The starting design is a 79-residue minibinder that lays its first strand alongside a strand of its target, an OsmC family protein from Pseudomonadota, and rests two helices against the target's helical surface.

Target sequence: MQARVKWVEGLTFLGESSSGHQILMDGNSGDKAPSPMEMVLMAAGGCSAIDVVSILQKGRQNVTNCEVKLTSERREDAPRLFYAH

Starting design: GSVRLEIDMEIRVPGLDPRAPRAVAEELRRRYGPPLVSVTFERTGDIVRFRLIFELPADSVAELVAAIVEPHERAQASQ

Here is the predicted structure of the unmutated complex.
Amino acid sequence: MQARVKWVEGLTFLGESSSGHQILMDGNSGDKAPSPMEMVLMAAGGCSAIDVVSILQKGRQNVTNCEVKLTSERREDAPRLFYAH
Amino acid sequence: GSVRLEIDMEIRVPGLDPRAPRAVAEELRRRYGPPLVSVTFERTGDIVRFRLIFELPADSVAELVAAIVEPHERAQASQ
């Protein structure tokens, strides 16, 4: 699998997939386009959504809508590292 | 420290087979393995909701690719 990433200006880049599609990326906190990390998060959500929908469809279920929300957060539950400092 | 990634899906399935959500959950556990620490589901009428919880060492490209993208691609390639 191949892809190309070309600098446009500042921290903005144009991604080009081998499948013939383009998408902008923005390293400046997502100001003009999704940040690379936001794109990775959306890709993870896309993968999981495709998996669930395809499993349902293989099970002959009539899927008519699907919406996905992703949330990530650091865990600060009482870890041993807290007591080390 | 770890990162908790929550993926919530709301899917409309008129006439949903009541056994289908469990089958999805079982396949997801098999496909993703230990990084997926919880998969639960709830049905209300034609809507089924899945909630996936991943525990990752970091919220980084490498960890997201390893936990979700690679297992997804592996499953697609085997078809």

Backbone hydrogen bonds join binder residues 2, 4, 6, 8, 10 and 12 to the target, running from its R75 to its T64. Hydrophobic binder side chains gather around target V52, while binder R31, Y32 and H72 converge on target D51. All structures and binding changes here are computed by a model that judges predicted interfaces; none is measured. Each variant makes substitutions in the working design, the best binder so far, and is compared with it. Residues belong to the binder unless marked as the target's.

Y32 hydrogen-bonds to target D51, and E55 forms a salt bridge with target R75. Is predicted binding stronger or weaker with Y32E and E55D? Neither; it is about equal, and the starting design stays. D55 keeps the salt bridge, but E32 makes no lasting contact, which suggests that the tyrosine's hydrogen bond is dispensable.

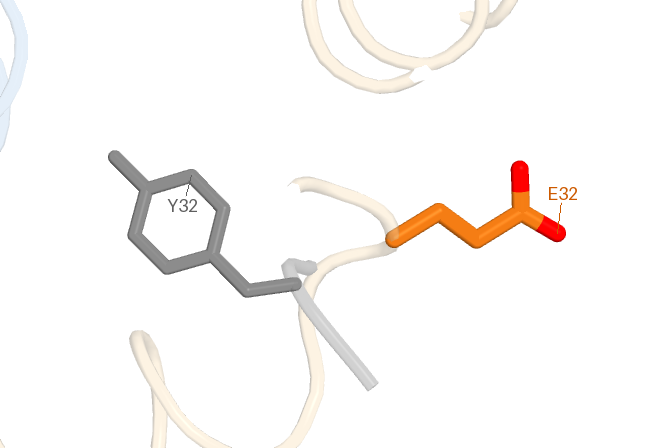
Y32E is shown with the old binder overlaid on the new pose, the old side chain gray and the new one orange; target residues, blue elsewhere, are too distant to appear. Each close-up shows one of several predicted models, with close polar atoms joined by dashes; some don't hold up in repeat predictions, and the text doesn't count them.

I11 sits against target V52, L56, V63 and C66, and Q79 grazes target K58. How do I11Y and Q79W rate for predicted binding? Neutral, most likely, so neither is kept. Y11 fills much the same site and hydrogen-bonds to the backbone of target A49, while W79 lies on target I55 and K58. There seems to be room for these rings but little reward.

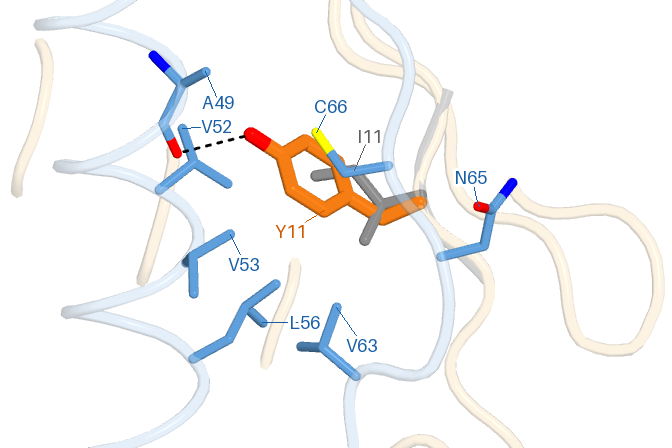
I11Y is shown among target A49, V52, V53, L56, V63, N65 and C66.

In the first helix, V24 touches target V52, I55 and L56, and L28 touches target V52. Would V24Y and L28R give the target a stronger partner? No, a far weaker one is predicted. Y24 loses target L56, and R28 leaves target V52 for a salt bridge with target D51. The new charge pair probably cannot repay the disturbed hydrophobic packing, though either substitution could be responsible.

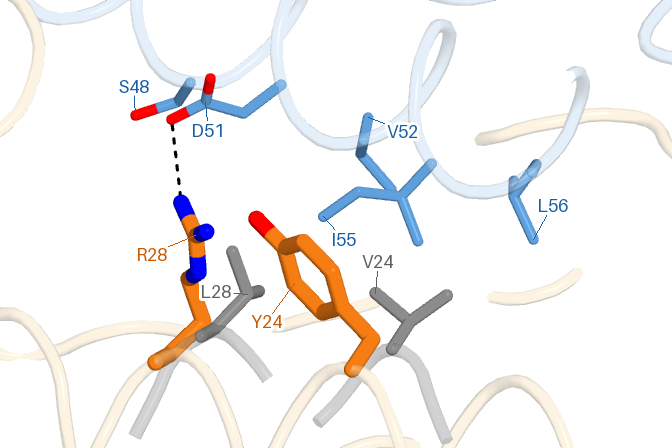
V24Y and L28R are shown with target S48, D51, V52, I55 and L56.

Loop residue L16 brushes target Q61, and I68 in the second helix rests on target A44. Stronger or weaker with L16D and I68E? Far weaker, the model predicts. Neither acid holds a contact, and V61 and L64 lose touch with target V40 and M37, respectively. A charge facing a nonpolar alanine plausibly loosens this helix, although L16D may contribute.

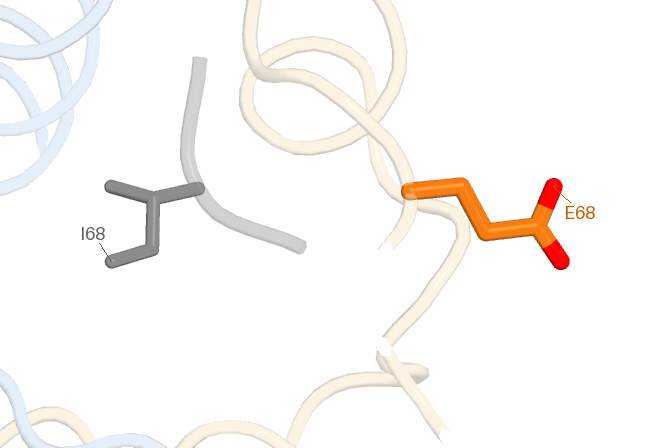
I68E is shown with the old binder overlaid on the new pose and no target residue near enough to draw.

E6 pairs through its backbone with target T71, and S60 lightly touches target M37. How would you rate E6R with S60D? Beneficial to predicted binding, and both enter the working design. R6 and D60 make the same contacts as their predecessors, so contacts do not explain the gain. Arginine may suit the nearby acidic target E73 better than glutamate does, but its effect is not isolated.

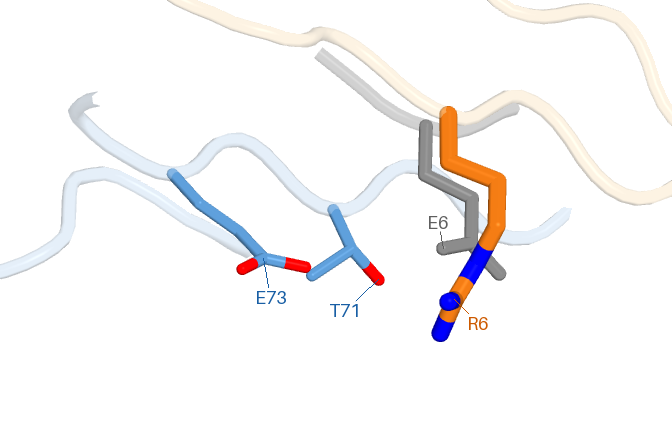
E6R is shown beside target T71 and E73.

R4 pairs with the backbone of target E73 and lies against the like-charged target R75; L52 has no regular target contact. Do R4E and L52S make a stronger partner? No, an equivalent one is predicted, and they are set aside. S52 stays off the interface, and E4 keeps the pairing but now sits near the negative charge of target E73. One repulsion may simply replace another.

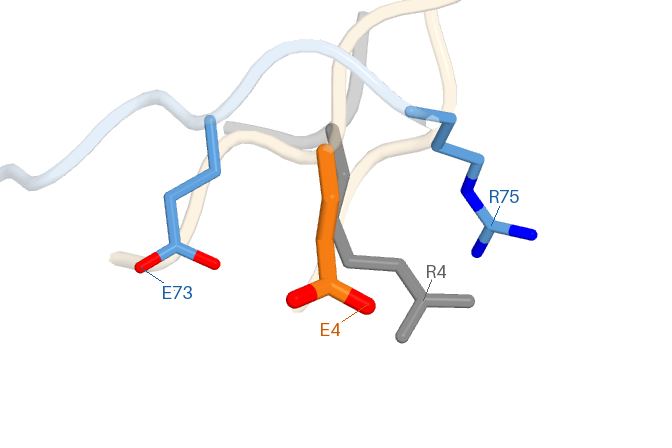
R4E is shown with target E73 and R75.

F50 touches target V52, and L64 touches target V40. Do F50Y and L64Y strengthen or weaken modelled binding? Neither, so the working design stands. Y50 keeps its contact, and Y64 spreads across target M37, V40 and L41. Both sites appear to accept tyrosine without profiting from it.

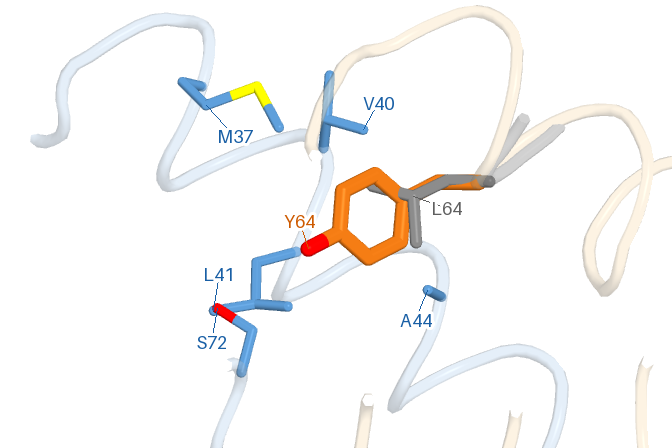
L64Y is shown with target M37, V40, L41, A44 and S72.

V3 skims target residues S72 to R75, and I68 rests on target A44. How do V3P and I68Y rate? Very harmful to predicted binding. Y68 hydrogen-bonds to target S48 and the backbone of target A44, but the pose moves. The strand pairing slips by two residues, putting R4 opposite target R75 and R6 opposite target E73. Proline, which lacks a backbone NH, may unsettle the strand, or the bulky tyrosine may displace the binder.

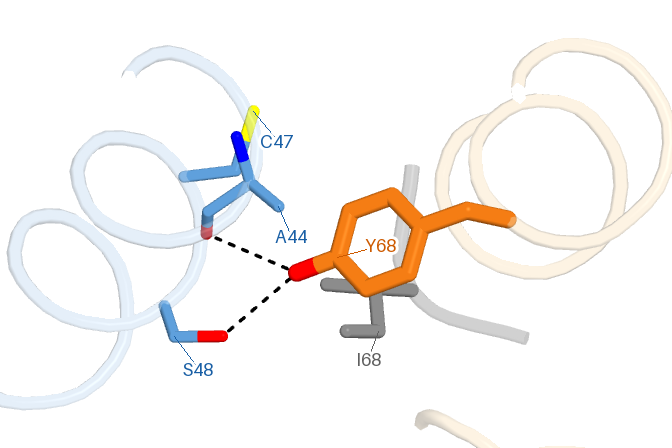
I68Y is shown with target A44, C47 and S48.

In the second helix, V61 touches target V40, while E63 makes no consistent contact. Would V61A and E63S give the target a stronger partner? Yes, by the prediction, and both are carried forward. A61 still meets target V40, S63 stays clear, and L64 now reaches target A44. A smaller residue at 61 may let the helix settle, though removing the charge at 63 could also matter.

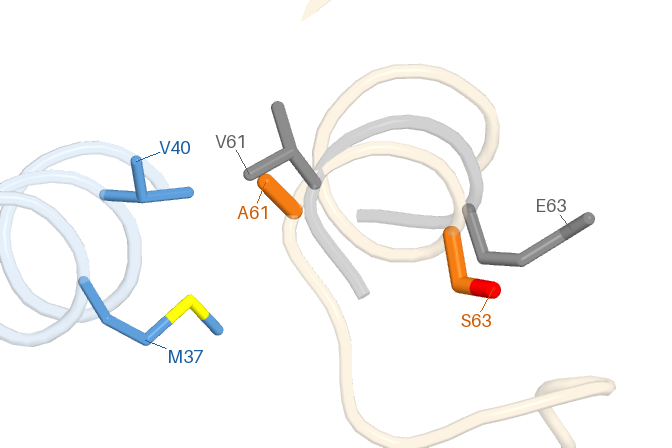
V61A and E63S are shown with target M37 and V40.

G15 grazes target Q61, and A20 lies against it. Stronger or weaker with G15L and A20K? About equal in the model, and neither is adopted. L15 remains a glancing contact, and K20 adds target G59 while V13 loses target N62. These small changes at the edge of the interface may cancel.

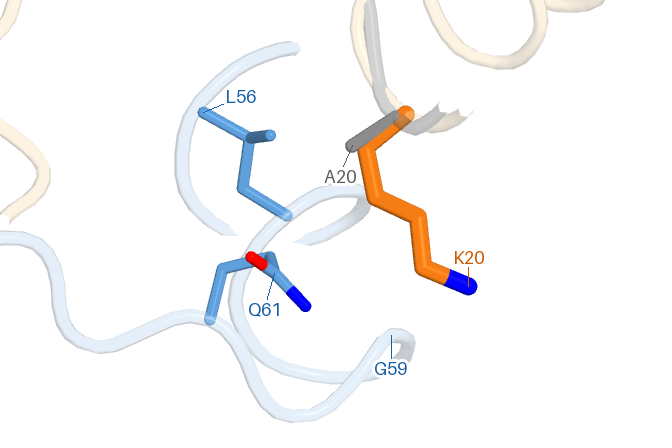
A20K is shown near target L56, G59 and Q61.

M9 nestles among target S48, A49, V52 and V68. H72 touches target C47, I50 and D51, hydrogen-bonding to the cysteine's backbone and to the aspartate. What is your rating of M9L with H72I? Very harmful, the model predicts. L9 loses target S48, and I72 loses target I50 along with the hydrogen bonds. Losing those bonds is a likely cause, though branched leucine may also fit less well than flexible methionine.

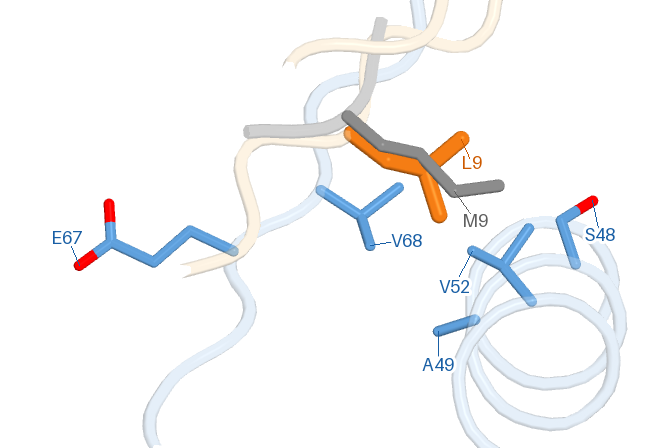
M9L is shown among target S48, A49, V52, E67 and V68.

R12 bonds through its backbone to target T64 and N65, and A61 touches target V40. Do R12N and A61P yield a stronger partner? No, the predicted binding is equivalent, and the working design is unchanged. N12 keeps the pairing and adds a hydrogen bond to target T64; P61 touches target M37 and V40. Position 12 seems to work mainly through its backbone, and proline is often tolerated at the start of a helix.

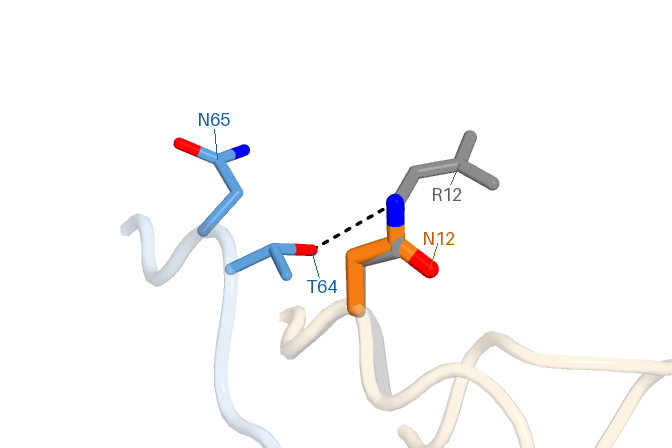
R12N is shown with target T64 and N65.

R6 pairs with the backbone of target T71, and I68 sits on target A44. Which way does predicted binding move with R6V and I68Q? It weakens. V6 and Q68 preserve those contacts, so the cause is not evident from them. Polar glutamine may suit the alanine less well, or the positive charge at 6 may be missed.

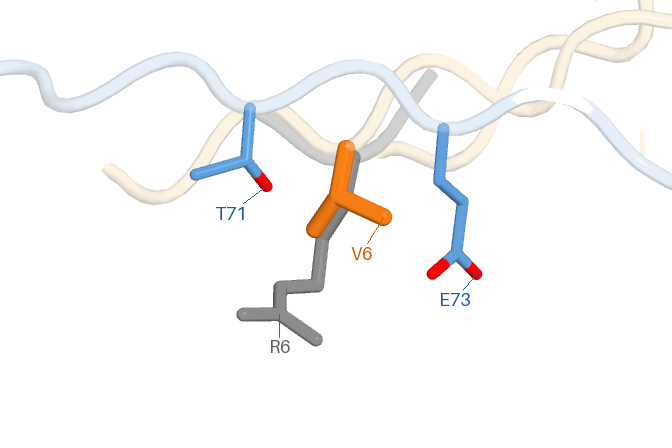
R6V is shown beside target T71 and E73.

E55 forms a salt bridge with target R75, and I68 again meets target A44. How do E55W and I68V rate? Most likely neutral for predicted binding, and they are not retained. W55 lies against target R75 without a salt bridge, and V68 still reaches target A44. The bridge therefore looks optional, and valine probably works because it remains compact and nonpolar.

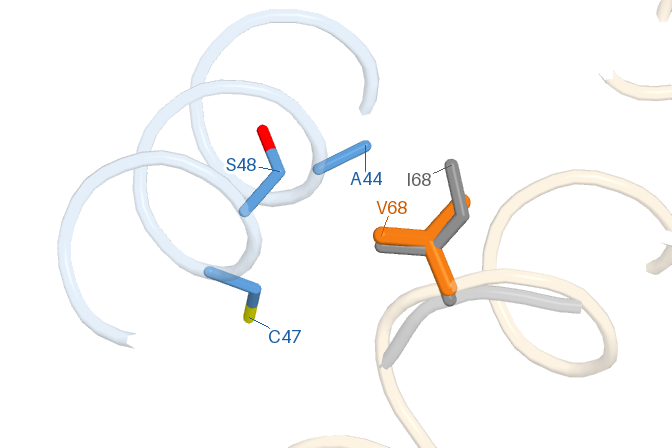
I68V is shown with target A44, C47 and S48.

A20 touches target Q61, while H72 contacts target I50 and hydrogen-bonds to target C47 and D51. Would A20L and H72M make a stronger partner? No, a much weaker one is expected. L20 adds target G59, but M72 loses target I50 and the hydrogen bonds, merely touching their former partners. Since position 20 accepts the long lysine, and isoleucine at 72 shows the same losses, the missing histidine is the likelier cause.

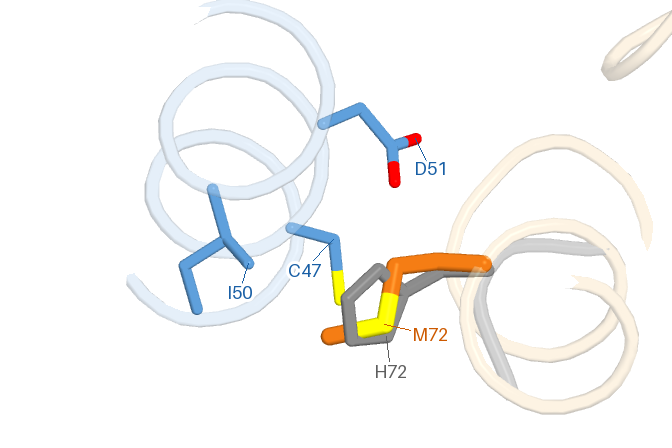
H72M is shown with target C47, I50 and D51.

At the N-terminus, the backbones of G1 and S2 hydrogen-bond to target D77 and R75, respectively. Stronger or weaker with G1D and S2T? Neither, as computed, so the working design remains. T2 keeps its pairing, while D1 lets go of the target. The bond at this presumably flexible tip seems to count for little.

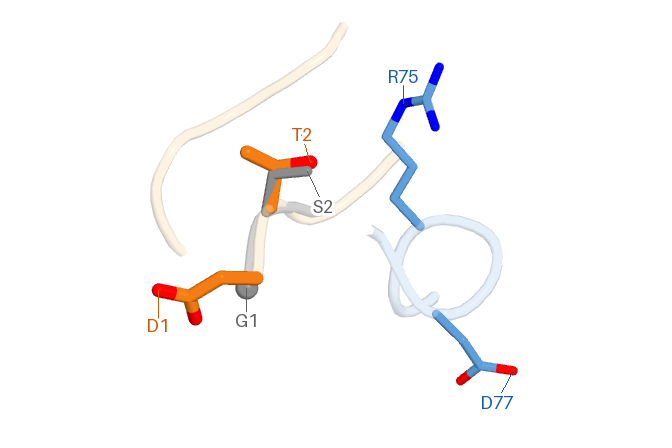
S2T and G1D are shown with target R75 and D77.

E10 pairs with the backbone of target E67, and V13 fits against target Q61, N62 and V63. How would you rate E10D with V13Y? Harmful to predicted binding. D10 keeps the pairing, and Y13 exchanges target N62 for target L56. Aspartate is a poorer strand former than glutamate, and tyrosine may be too large for this loop; either could explain the decline.

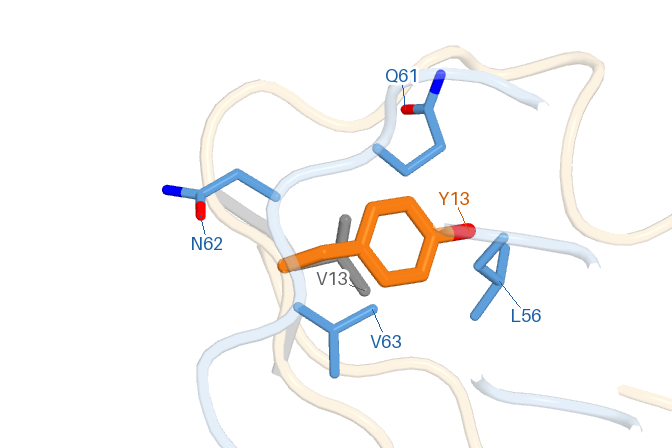
V13Y is shown with target L56, Q61, N62 and V63.

P14, just beyond the first strand, rests on target T64, and E55 pairs its charge with target R75. Do P14Y and E55W give the target a stronger partner? No, a far weaker one is predicted. W55 lies on target R75, and the binder slides along the strand: Y14 takes over the backbone bonds of R12 to target T64 and N65, and R4 pairs with target R75. Because E55W is tolerated alongside I68V, suspicion falls on P14Y. Proline may hold the strands in register by ending their pairing.

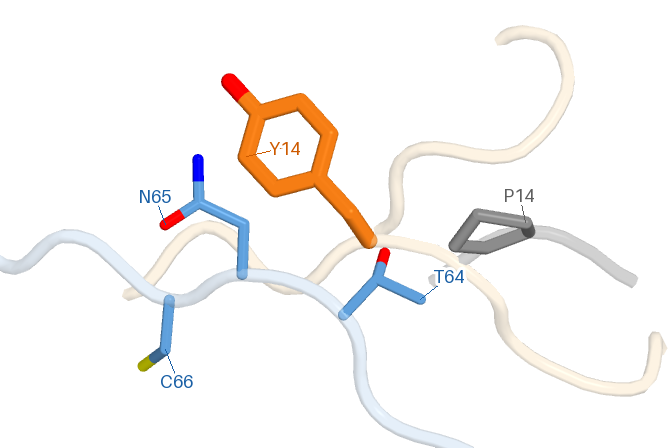
P14Y is shown with target T64, N65 and C66, with the old binder overlaid on the new pose.

The best design overall carries E6R, S60D, V61A and E63S. It is predicted to bind far better than the starting design, with a confidently modelled interface.

Final design: GSVRLRIDMEIRVPGLDPRAPRAVAEELRRRYGPPLVSVTFERTGDIVRFRLIFELPADDAASLVAAIVEPHERAQASQ

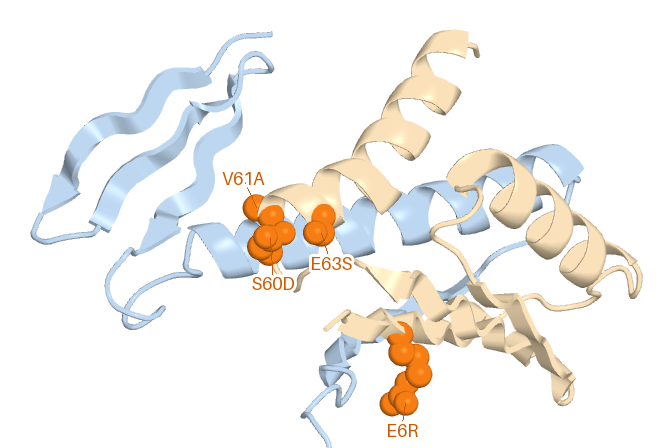
The whole final complex is shown with the target pale blue, the binder pale orange and the side chains that differ from the start as orange spheres.

For this target, the predictions favor a binder strand paired in register from residue 2 to 12 and followed by V13 and P14. They favor aliphatic side chains at 24 and 28 and methionine at 9 around target V52, where 11 and 50 can also be tyrosine. On the second helix, they favor isoleucine or valine at 68 against target A44, and histidine at 72 hydrogen-bonding to target C47 and D51. The predicted gains come from R6 with D60 and from A61 with S63, which leave that core intact.

Since substitutions come in pairs, preferences at single positions are inferences. With that caution, the predictions argue against charged, polar or aromatic residues at 68, nonpolar replacements at 72, added bulk and charge at 24 and 28, and adding proline at 3 or removing it at 14. An extra hydrogen bond or salt bridge is not enough when the packing or the strand register suffers.